Antibody Fv design against a 2Fe-2S cluster binding protein

The target was a 2Fe-2S iron-sulfur cluster binding domain-containing protein from Gloeobacterales, or possibly one domain of it. Its binding site consisted mostly of loops beside a short helical stretch, with hydrophobic patches set among several basic side chains.

Target sequence: MTTYTIQLVLPAGTKEIQCESDEYILDAALKNRIKLPYSCKAGVCGTCTAHLEKGTVNQDEQEILDEDEIASGSVQLCVAYPTDNCVIRSHARV

Starting Fv: VH: EVQLVESGGGLVQPGGSLRLSCAASGFTLSDYFMHWVRQAPGKGLEWVASILAYVGYTSYADSVKGRFTISADTSKNTAYLQMNSLRAEDTAVYYCARADFLYSGGIWSESFAYWGQGTLVTVSS VL: DIQMTQSPSSLSASVGDRVTITCRASQSIIDYLAWYQQKPGKAPKLLIYSASSLLSGVPSRFSGSRSGTDFTLTISSLQPEDFATYYCQQTLDDDFTFGQGTKVEIK

Here is the predicted structure of the unmutated complex.
């Protein structure tokens, strides 16, 4: 299991967290008292959608983003595991 | 229908302890940020503590940190506020609230959309 | 700490009056501000979120606006059921600071 550094670019400023390779990015943020939007936590509602500016994730469990959206950097944080250090812009929707 | 019912308030001496309960119905409590907010007689609202049981998140106001403990029992769909070392300034109506993330204008704001009717705690000799 | 300064602390008004309540944040909170109404002996009720968005079921006479760190709640034509205390709340950080409240009373 590998720990990655996640930079969260939020409306109020940038925060940095550590996230395990087997941990959802949303859960890691919440454990670090960084509140991100969510609803279903299952990758089906879109509430947890953010933009991946750098890095890579595994979000195989997500069900609402098409290939173009994923290629453009859309990520469902509630079902995304980091596979590299990431920079993620939260509270921005496409 | 979302409902929150507080209980456990009463009269207690300074230095005493009390446990408040917030029984939730119509939703799964552990999935939402739950808050305790208090209001001293004739005064304004003061946030006290928060919990997100799903990830074990807790947070406290400085005025209660080290004395109060927020917790939840997911099998009972209930949040608790354990209040120890009570002081006269802790006298208040204690509300529990469920926060929702509400979207508008490019932001998701955490807003206290549902409140219980409160339970009165009086700390007096 | 984000401080929320509400003014006035109280006001007297008649039914039909236009009422304006202000709330100033000690630093930028963008639109992370909510307004609540509280009647005596009752829990607060959410009226406005994200500075200007009315919660479903809230009458259209209520409106909210922002200019920088100054936020305004307006009741365009006061009704008998609007006599209450109103609170702003910042929702940007974990401290959820409330304003001190504005009591709206019958003149």
């Amino acid at each position: 299991m590998t720990t990655y550094t996640i930079q969260l670019v939020l409306p109020a400023g940038t925060k940095e967290i550590q996230c395990e390779s087997d941990e959802y990015i949303l859960d890691a943020a919440l454990k670090n008292r960084i509140k991100l939007p969510y609803s279903c936590k299952a990758g089906v509602c879109g509430t947890c959608t953010a933009h991946l500016e750098k890095g890579t994730v595994n979000q195989d469990e997500q069900e609402i983003l098409d290939e173009d959206e994923i290629a453009s950097g859309s990520v469902q944080l509630c079902v995304a595991y980091p596979t590299d250090n990431c920079v993620i812009r939260s509270h921005a929707r496409v | 229908e979302v409902q929150l019912v507080e209980s456990g308030g009463g009269l207690v001496q300074p230095g005493g302890s009390l446990r408040l309960s917030c029984a939730a119905s119509g939703f799964t409590l552990s999935d939402y940020f739950m808050h305790w907010v208090r209001q001293a007689p004739g005064k304004g609202l003061e946030w006290v503590a928060s919990i997100l049981a799903y990830v074990g998140y807790t947070s406290y106001a400085d005025s209660v940190k080290g004395r109060f403990t927020i917790s939840a029992d997911t099998s009972k769909n209930t949040a608790y506020l354990q209040m120890n070392s009570l002081r006269a300034e802790d006298t208040a109506v204690y509300y529990c609230a469920r926060a929702d993330f509400l979207y508008s204008g490019g932001i998701w704001s955490e807003s206290f959309a549902y409140w219980g009717q409160g339970t009165l705690v009086t700390v007096s000799s | 700490d984000i401080q929320m300064t509400q003014s006035p602390s109280s006001l007297s008004a008649s039914v039909g009056d236009r009422v304006t309540i202000t709330c100033r944040a000690s630093q930028s909170i963008i639109d992370y501000l909510a307004w609540y109404q509280q009647k005596p002996g009752k829990a607060p009720k959410l009226l406005i979120y994200s500075a200007s968005s009315l919660l479903s079921g809230v009458p259209s006479r209520f409106s909210g606006s922002r200019s920088g760190t100054d936020f305004t709640l307006t009741i365009s034509s006061l009704q008998p059921e609007d006599f209450a205390t109103y609170y702003c709340q910042q929702t940007l950080d974990d401290d959820f600071t409330f304003g001190q409240g504005t009591k709206v009373e019958i003149k």

All structures and binding outcomes described here were computed, not measured. Numbering runs sequentially along each chain, without an antibody scheme. Binder residues are marked VH or VL, and unmarked residues belong to the target.

At the start, CDR-H1 and CDR-H2 covered the target's Asp27, Leu30, Tyr38 and their neighbors, while aromatic residues of CDR-H3 lay against Pro37, Thr47, His91 and Arg93. VH Asp31 formed a salt bridge with Lys41, and VH Glu110 and VL Asp94 both paired with Lys35. Each variant was made from, and compared with, the best design so far, called the working design.

1. VH Thr58Tyr left predicted binding essentially unchanged. The threonine had hydrogen-bonded to Arg33 through its backbone, whereas the tyrosine only grazed that residue. VH Ser59 picked up a hydrogen bond to Arg33, so one interaction may have replaced the other. The starting Fv remained the working design.

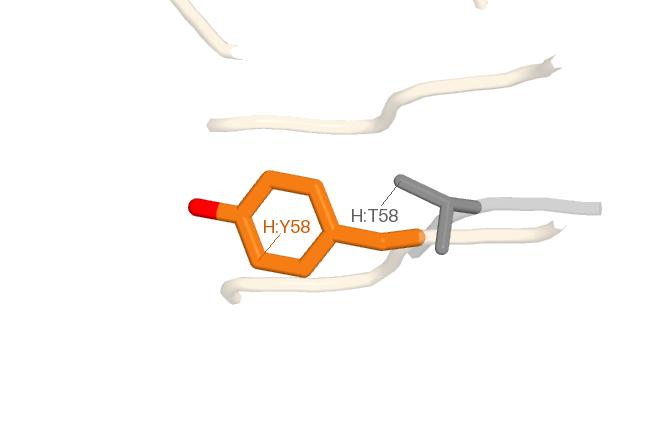
VH Thr58Tyr, with the old side chain gray and the new one orange; target residues are blue in close-ups, though none is near enough to appear here. Each close-up shows one of several predicted models, with close polar atoms joined by dashes; the text counts only contacts that most of the models share.

2. VH Leu52Tyr with VL Ile30Gly/Asp94Ser gave a large predicted loss. VH Leu52 had rested against Leu30 and Tyr38, VL Asp94 had paired with Lys35, and VL Ile30 had hardly reached the target. The variant could not be placed reliably, so its contacts were unknown. Crowding by the tyrosine and removal of the salt bridge were both plausible causes.

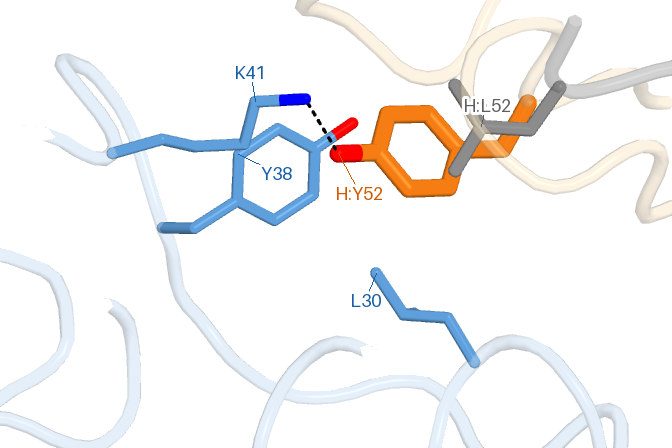
VH Leu52Tyr beside target Leu30, Tyr38 and Lys41.

3. VH Phe33Met/Tyr54Met/Tyr57His also produced a large predicted loss. The three original rings had together covered Asp27, Leu30, Arg33, Lys35 and Lys41, and VH Tyr54 had hydrogen-bonded to Asp27. No dependable model of the complex emerged. Broad aromatic faces suit the long aliphatic stems of lysine and arginine, and replacing three at once probably removed too much of that surface.

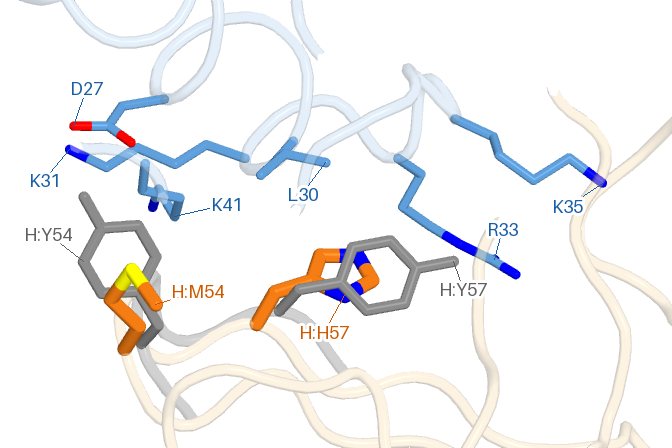
VH Tyr54Met/Tyr57His among target Asp27, Leu30, Lys31, Arg33, Lys35 and Lys41.

4. VH Tyr32Val/Tyr57Gln with VL Ile30Tyr made no appreciable difference to the prediction and was not kept. VH Gln57 stayed against Arg33 but gave up the tyrosine's contact with Lys35. The other two positions were marginal before and after. A new backbone hydrogen bond between VH Gly106 and Arg93 may have offset the reduced packing.

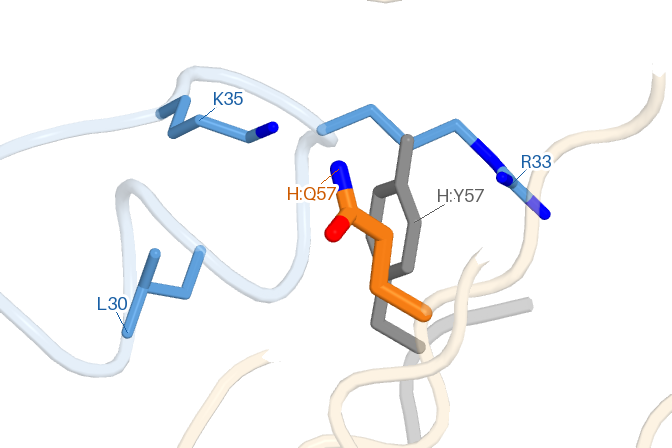
VH Tyr57Gln with target Leu30, Arg33 and Lys35.

5. VH Leu52Asp/Ala113Leu brought a predicted gain and became the working design. Where leucine had offered only nonpolar contact to Leu30 and Tyr38, VH Asp52 both touched Tyr38 and hydrogen-bonded to it. VH Asp31 traded its backbone bond to Tyr38 for contact with Ser39, the VH Ser30 backbone bonded to Lys41, and VH Phe101 reached Thr47. VH position 113 stayed off the target, making the aspartate the likelier contributor, although it was not tested alone.

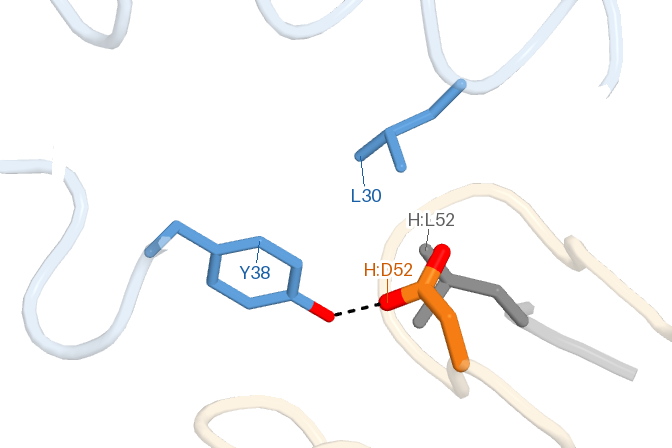
VH Leu52Asp next to target Leu30 and Tyr38.

6. VH Phe101Ser/Tyr103Arg led to a large predicted loss. The phenylalanine had covered Lys35, Pro37 and Thr47, and the tyrosine had lain along Arg93. The variant's binding position was uncertain, but serine would presumably leave the first patch uncovered, while arginine would bring positive charge close to Arg93.

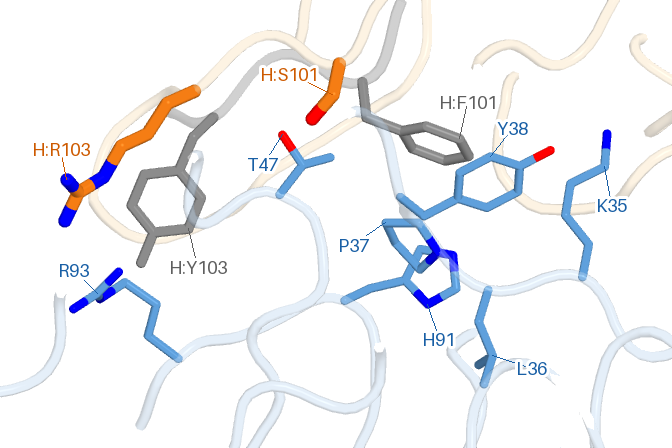
VH Phe101Ser/Tyr103Arg laid onto the working design's pose, with target residues including Lys35, Pro37, Thr47 and Arg93.

7. With VH Ser59Trp/Ile107His, predicted binding stayed about level, and the working design was retained. Despite its size, the tryptophan only brushed Arg33, as serine had, and the histidine remained at the fringe near His91 and Ala92. Packing of VH Asp52 against Tyr38 and of VH Tyr57 against Lys35 disappeared without evident net cost.

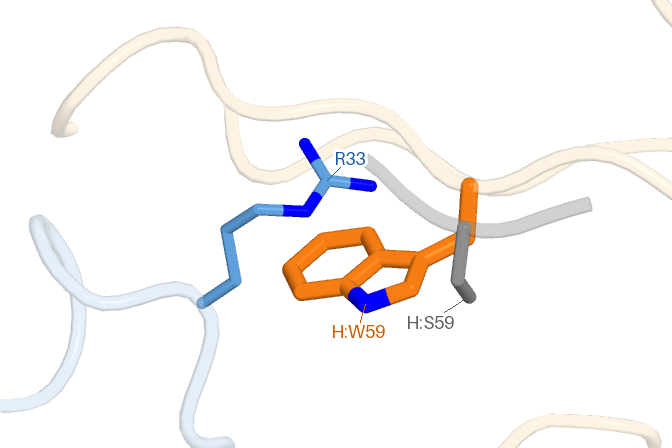
VH Ser59Trp near target Arg33.

8. VH Phe101Trp yielded a predicted gain and was carried forward. The tryptophan kept the phenylalanine's contacts with Lys35, Pro37 and Thr47 and added Leu36 and His91. As the only mutation, it could be credited with the gain. The larger indole ring probably filled the space between these target segments more completely.

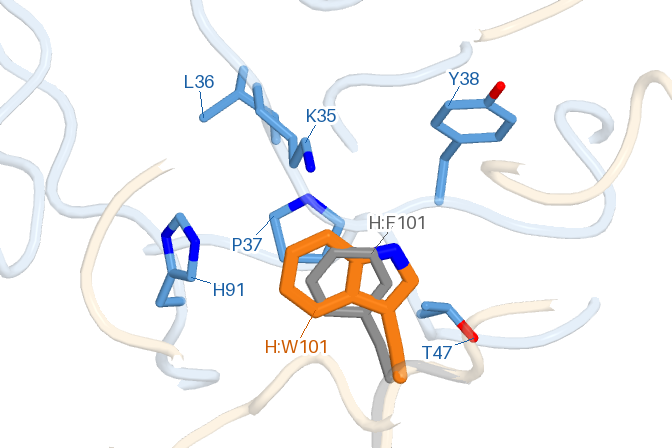
VH Phe101Trp with target Lys35, Leu36, Pro37, Tyr38, Thr47 and His91.

9. VH Thr58Tyr/Trp101Asp with VL Tyr32Leu resulted in a large predicted loss. Beforehand, VH Trp101 had spanned the patch around Pro37, VL Tyr32 had touched Pro11, and the VH Thr58 backbone had bonded to Arg33. No trustworthy pose was obtained afterward. Since VH Thr58Tyr alone had been neutral, suspicion fell mainly on placing a small, charged aspartate where a large ring had fitted, though the VL mutation may have contributed.

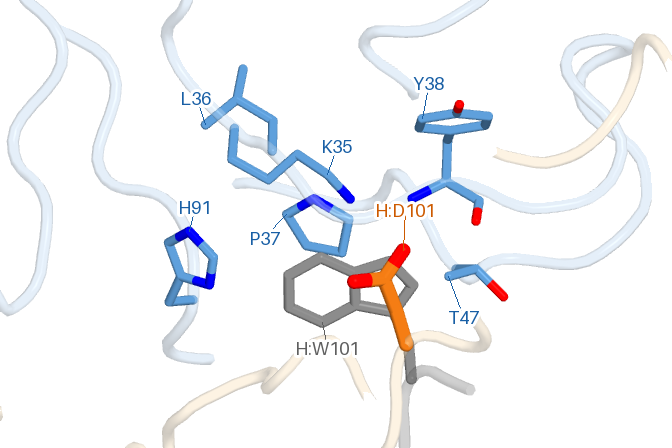
VH Trp101Asp with target Lys35, Leu36, Pro37, Tyr38, Thr47 and His91.

10. VH Ser111Val with VL Thr91Ser gave a predicted gain, and both mutations entered the working design. Neither position made lasting contact with the target, before or after. Elsewhere, VH Tyr103 and VH Trp108 gained hydrogen bonds to the backbones of Arg93 and Thr49, respectively, and VL Asp94 settled against Lys35. The effect was probably indirect, perhaps through the positioning of CDR-H3.

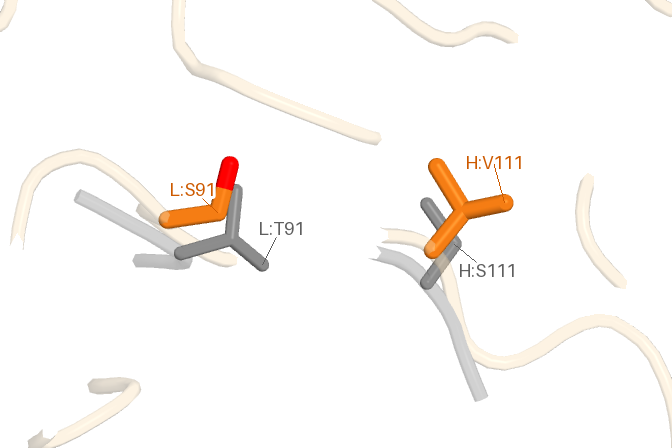
VH Ser111Val and VL Thr91Ser, with no target residue near enough to be drawn.

11. For VH Asp52Phe/Tyr103Phe with VL Leu92Val, the predicted loss was large. The phenylalanines still touched Tyr38 and Arg93, respectively, but their side chains could not supply the earlier hydrogen bonds. The shorter VL Val92 kept Pro11 and lost Ala12, and CDR-H1 shed contacts with Tyr38, Ser39 and Lys41. Nonpolar contact apparently could not replace the polar interactions, though the individual costs were not separable.

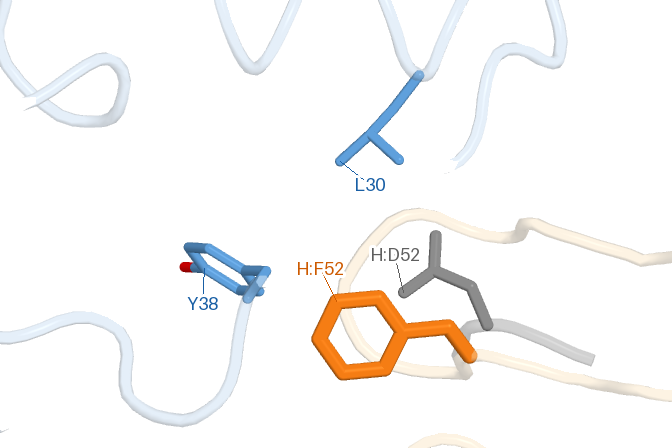
VH Asp52Phe beside target Leu30 and Tyr38.

12. VH Ser30Gln/Gly106Asp with VL Tyr32Asn likewise showed a large predicted loss. VH Gln30 preserved the backbone bond to Lys41, and VH Asp106, like the glycine, only skimmed the His91 region. VL Asn32, however, lost the ring's contact with Pro11. VH Trp108 also lost its bond to Thr49 and its packing against Arg93, while VH Asp31 came away from Ser39. Removing either the aromatic ring or the flexible glycine may have unsettled CDR-H3.

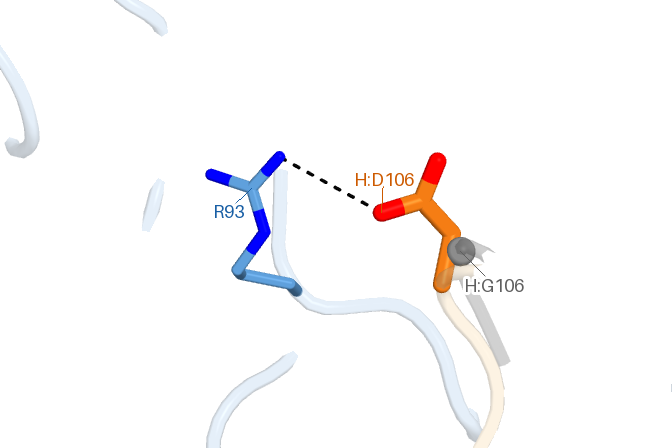
VH Gly106Asp near target Arg93.

13. VL Leu92Thr/Asp94Lys incurred a large predicted loss. The threonine retained Pro11 but not Ala12, and the new lysine lay against Ala12, whereas the aspartate had met Lys35. VL Asp93 gained contacts from Leu10 to Ala12, but VH Trp101 lost Lys35 and VH Tyr103 lost its bond to Arg93. Repulsion between the two lysines may have shifted the loop into an arrangement with new contacts but a poorer overall fit.

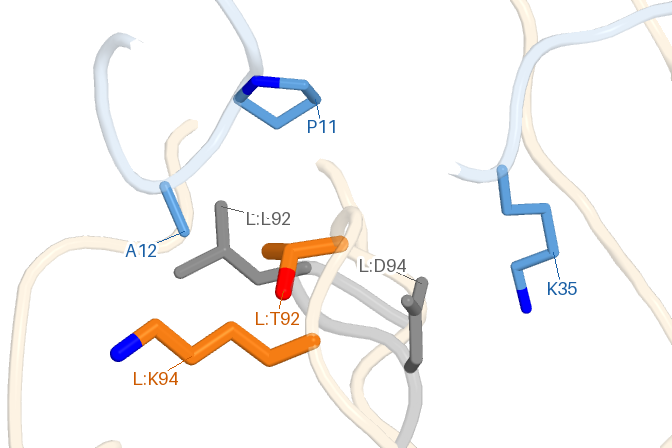
VL Leu92Thr/Asp94Lys with target Pro11, Ala12 and Lys35.

14. VH Val55Leu/Tyr103Ser came out as a predicted loss. The leucine kept the valine's contacts with Leu30 and Lys31 and added Asp27, but the serine lost both the packing and the hydrogen bond at Arg93. VH Trp108 lost its bond to Thr49 as well. New hydrogen bonds from VH Thr58 to Arg33 and from VH Gly106 to Arg93 seemingly could not make up for the missing tyrosine.

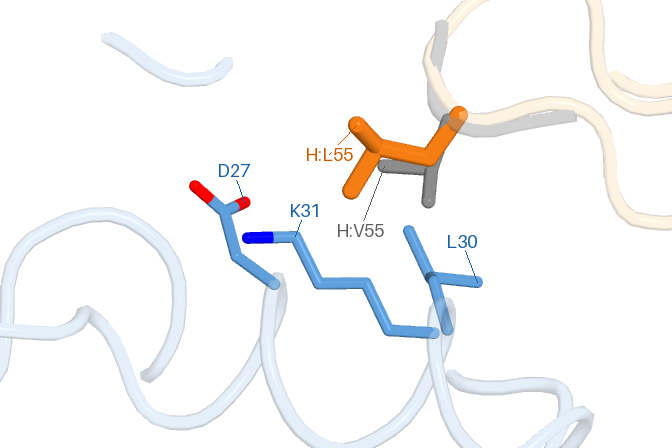
VH Val55Leu against target Asp27, Leu30 and Lys31.

15. VH Thr58Tyr/Ala99Gly/Gly105Asn produced a predicted gain and became the working design. This time VH Tyr58 kept the backbone bond to Arg33 and also packed against it. VH Val55 reached Asp27 and VH Tyr57 reached Ile34, while VH Glu110 lost packing with Lys35 but kept its salt bridge. The two mutated CDR-H3 positions made no persistent target contact in either form. Because the tyrosine alone had been neutral, the gain may have depended on these partners or on mutations adopted earlier.

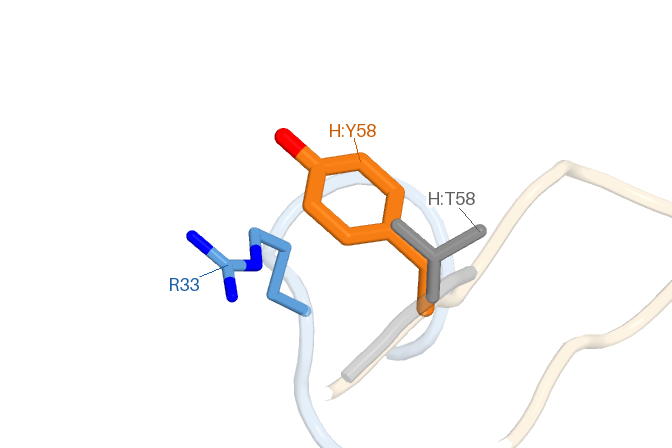
VH Thr58Tyr alongside target Arg33.

16. VH Asp31Gln/Asp52Lys caused a large predicted loss. The glutamine gave up the salt bridge to Lys41 and scarcely reached Ser39, and the lysine touched Tyr38 without hydrogen-bonding to it. Nearby, the bonds from VH Ser30 to Lys41 and VH Tyr54 to Asp27 vanished, as did VH Phe33's contact with Leu30. Removing two negative charges and adding a positive one probably suited the surroundings of Lys41 poorly.

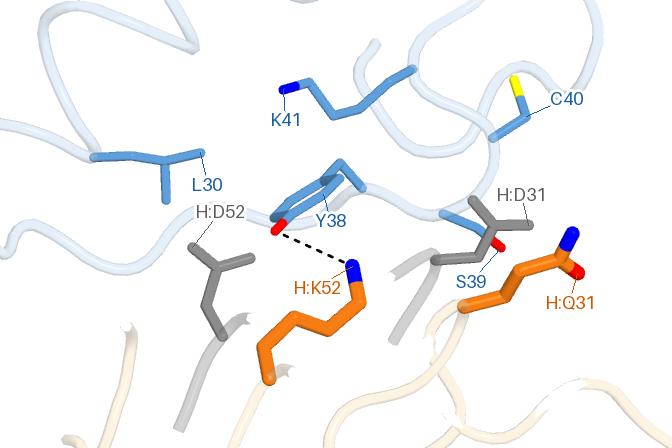
VH Asp31Gln/Asp52Lys with target Leu30, Tyr38, Ser39, Cys40 and Lys41.

The best design overall was variant 15, which showed a large predicted gain over the start and a confidently modelled interface. It carried VH Leu52Asp/Thr58Tyr/Ala99Gly/Phe101Trp/Gly105Asn/Ser111Val/Ala113Leu and VL Thr91Ser.

Final Fv: VH: EVQLVESGGGLVQPGGSLRLSCAASGFTLSDYFMHWVRQAPGKGLEWVASIDAYVGYYSYADSVKGRFTISADTSKNTAYLQMNSLRAEDTAVYYCARGDWLYSNGIWSEVFLYWGQGTLVTVSS VL: DIQMTQSPSSLSASVGDRVTITCRASQSIIDYLAWYQQKPGKAPKLLIYSASSLLSGVPSRFSGSRSGTDFTLTISSLQPEDFATYYCQQSLDDDFTFGQGTKVEIK

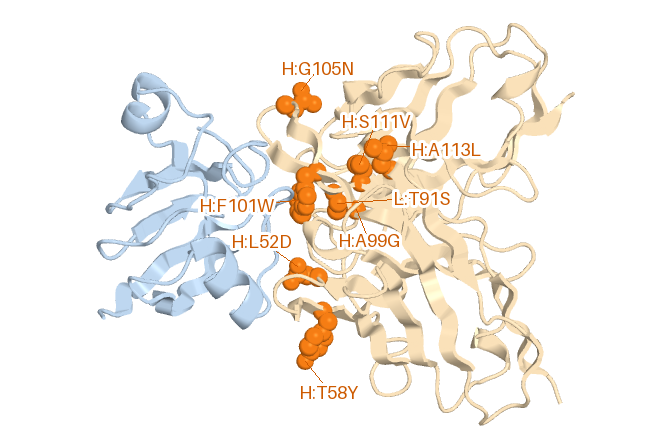
The whole final complex, with the target pale blue, the binder pale orange and the side chains that differ from the start as orange spheres.

Against this target, the predictions favored aromatic surfaces supported by well-placed acidic residues, mostly from VH. In CDR-H3, this meant tryptophan at VH 101 over Pro37 and Thr47, the only gain traced to a single mutation. VH Tyr103 and VH Trp108 combined packing with hydrogen bonds to the target backbone. The preferred polar partners were VH Asp52 for Tyr38 and VH Asp31 for Lys41, while VH Glu110, which like VH Trp108 was never varied, paired with Lys35. VH Phe33, Tyr54, Val55, Tyr57 and Tyr58, all on the binder, covered the helix and adjoining loop, and VL Tyr32 and VL Leu92 supplied nonpolar contact around Pro11.

The predictions disfavored variants with small or charged replacements at VH 101 and 103, aromatic or positive residues at VH 52, lysine at VL 94, or smaller side chains at VL 32 and 92. These cautions all came from combined mutations, so each was an inference. Positions without target contact also mattered, as the predicted gain from VH Val111 together with VL Ser91 showed.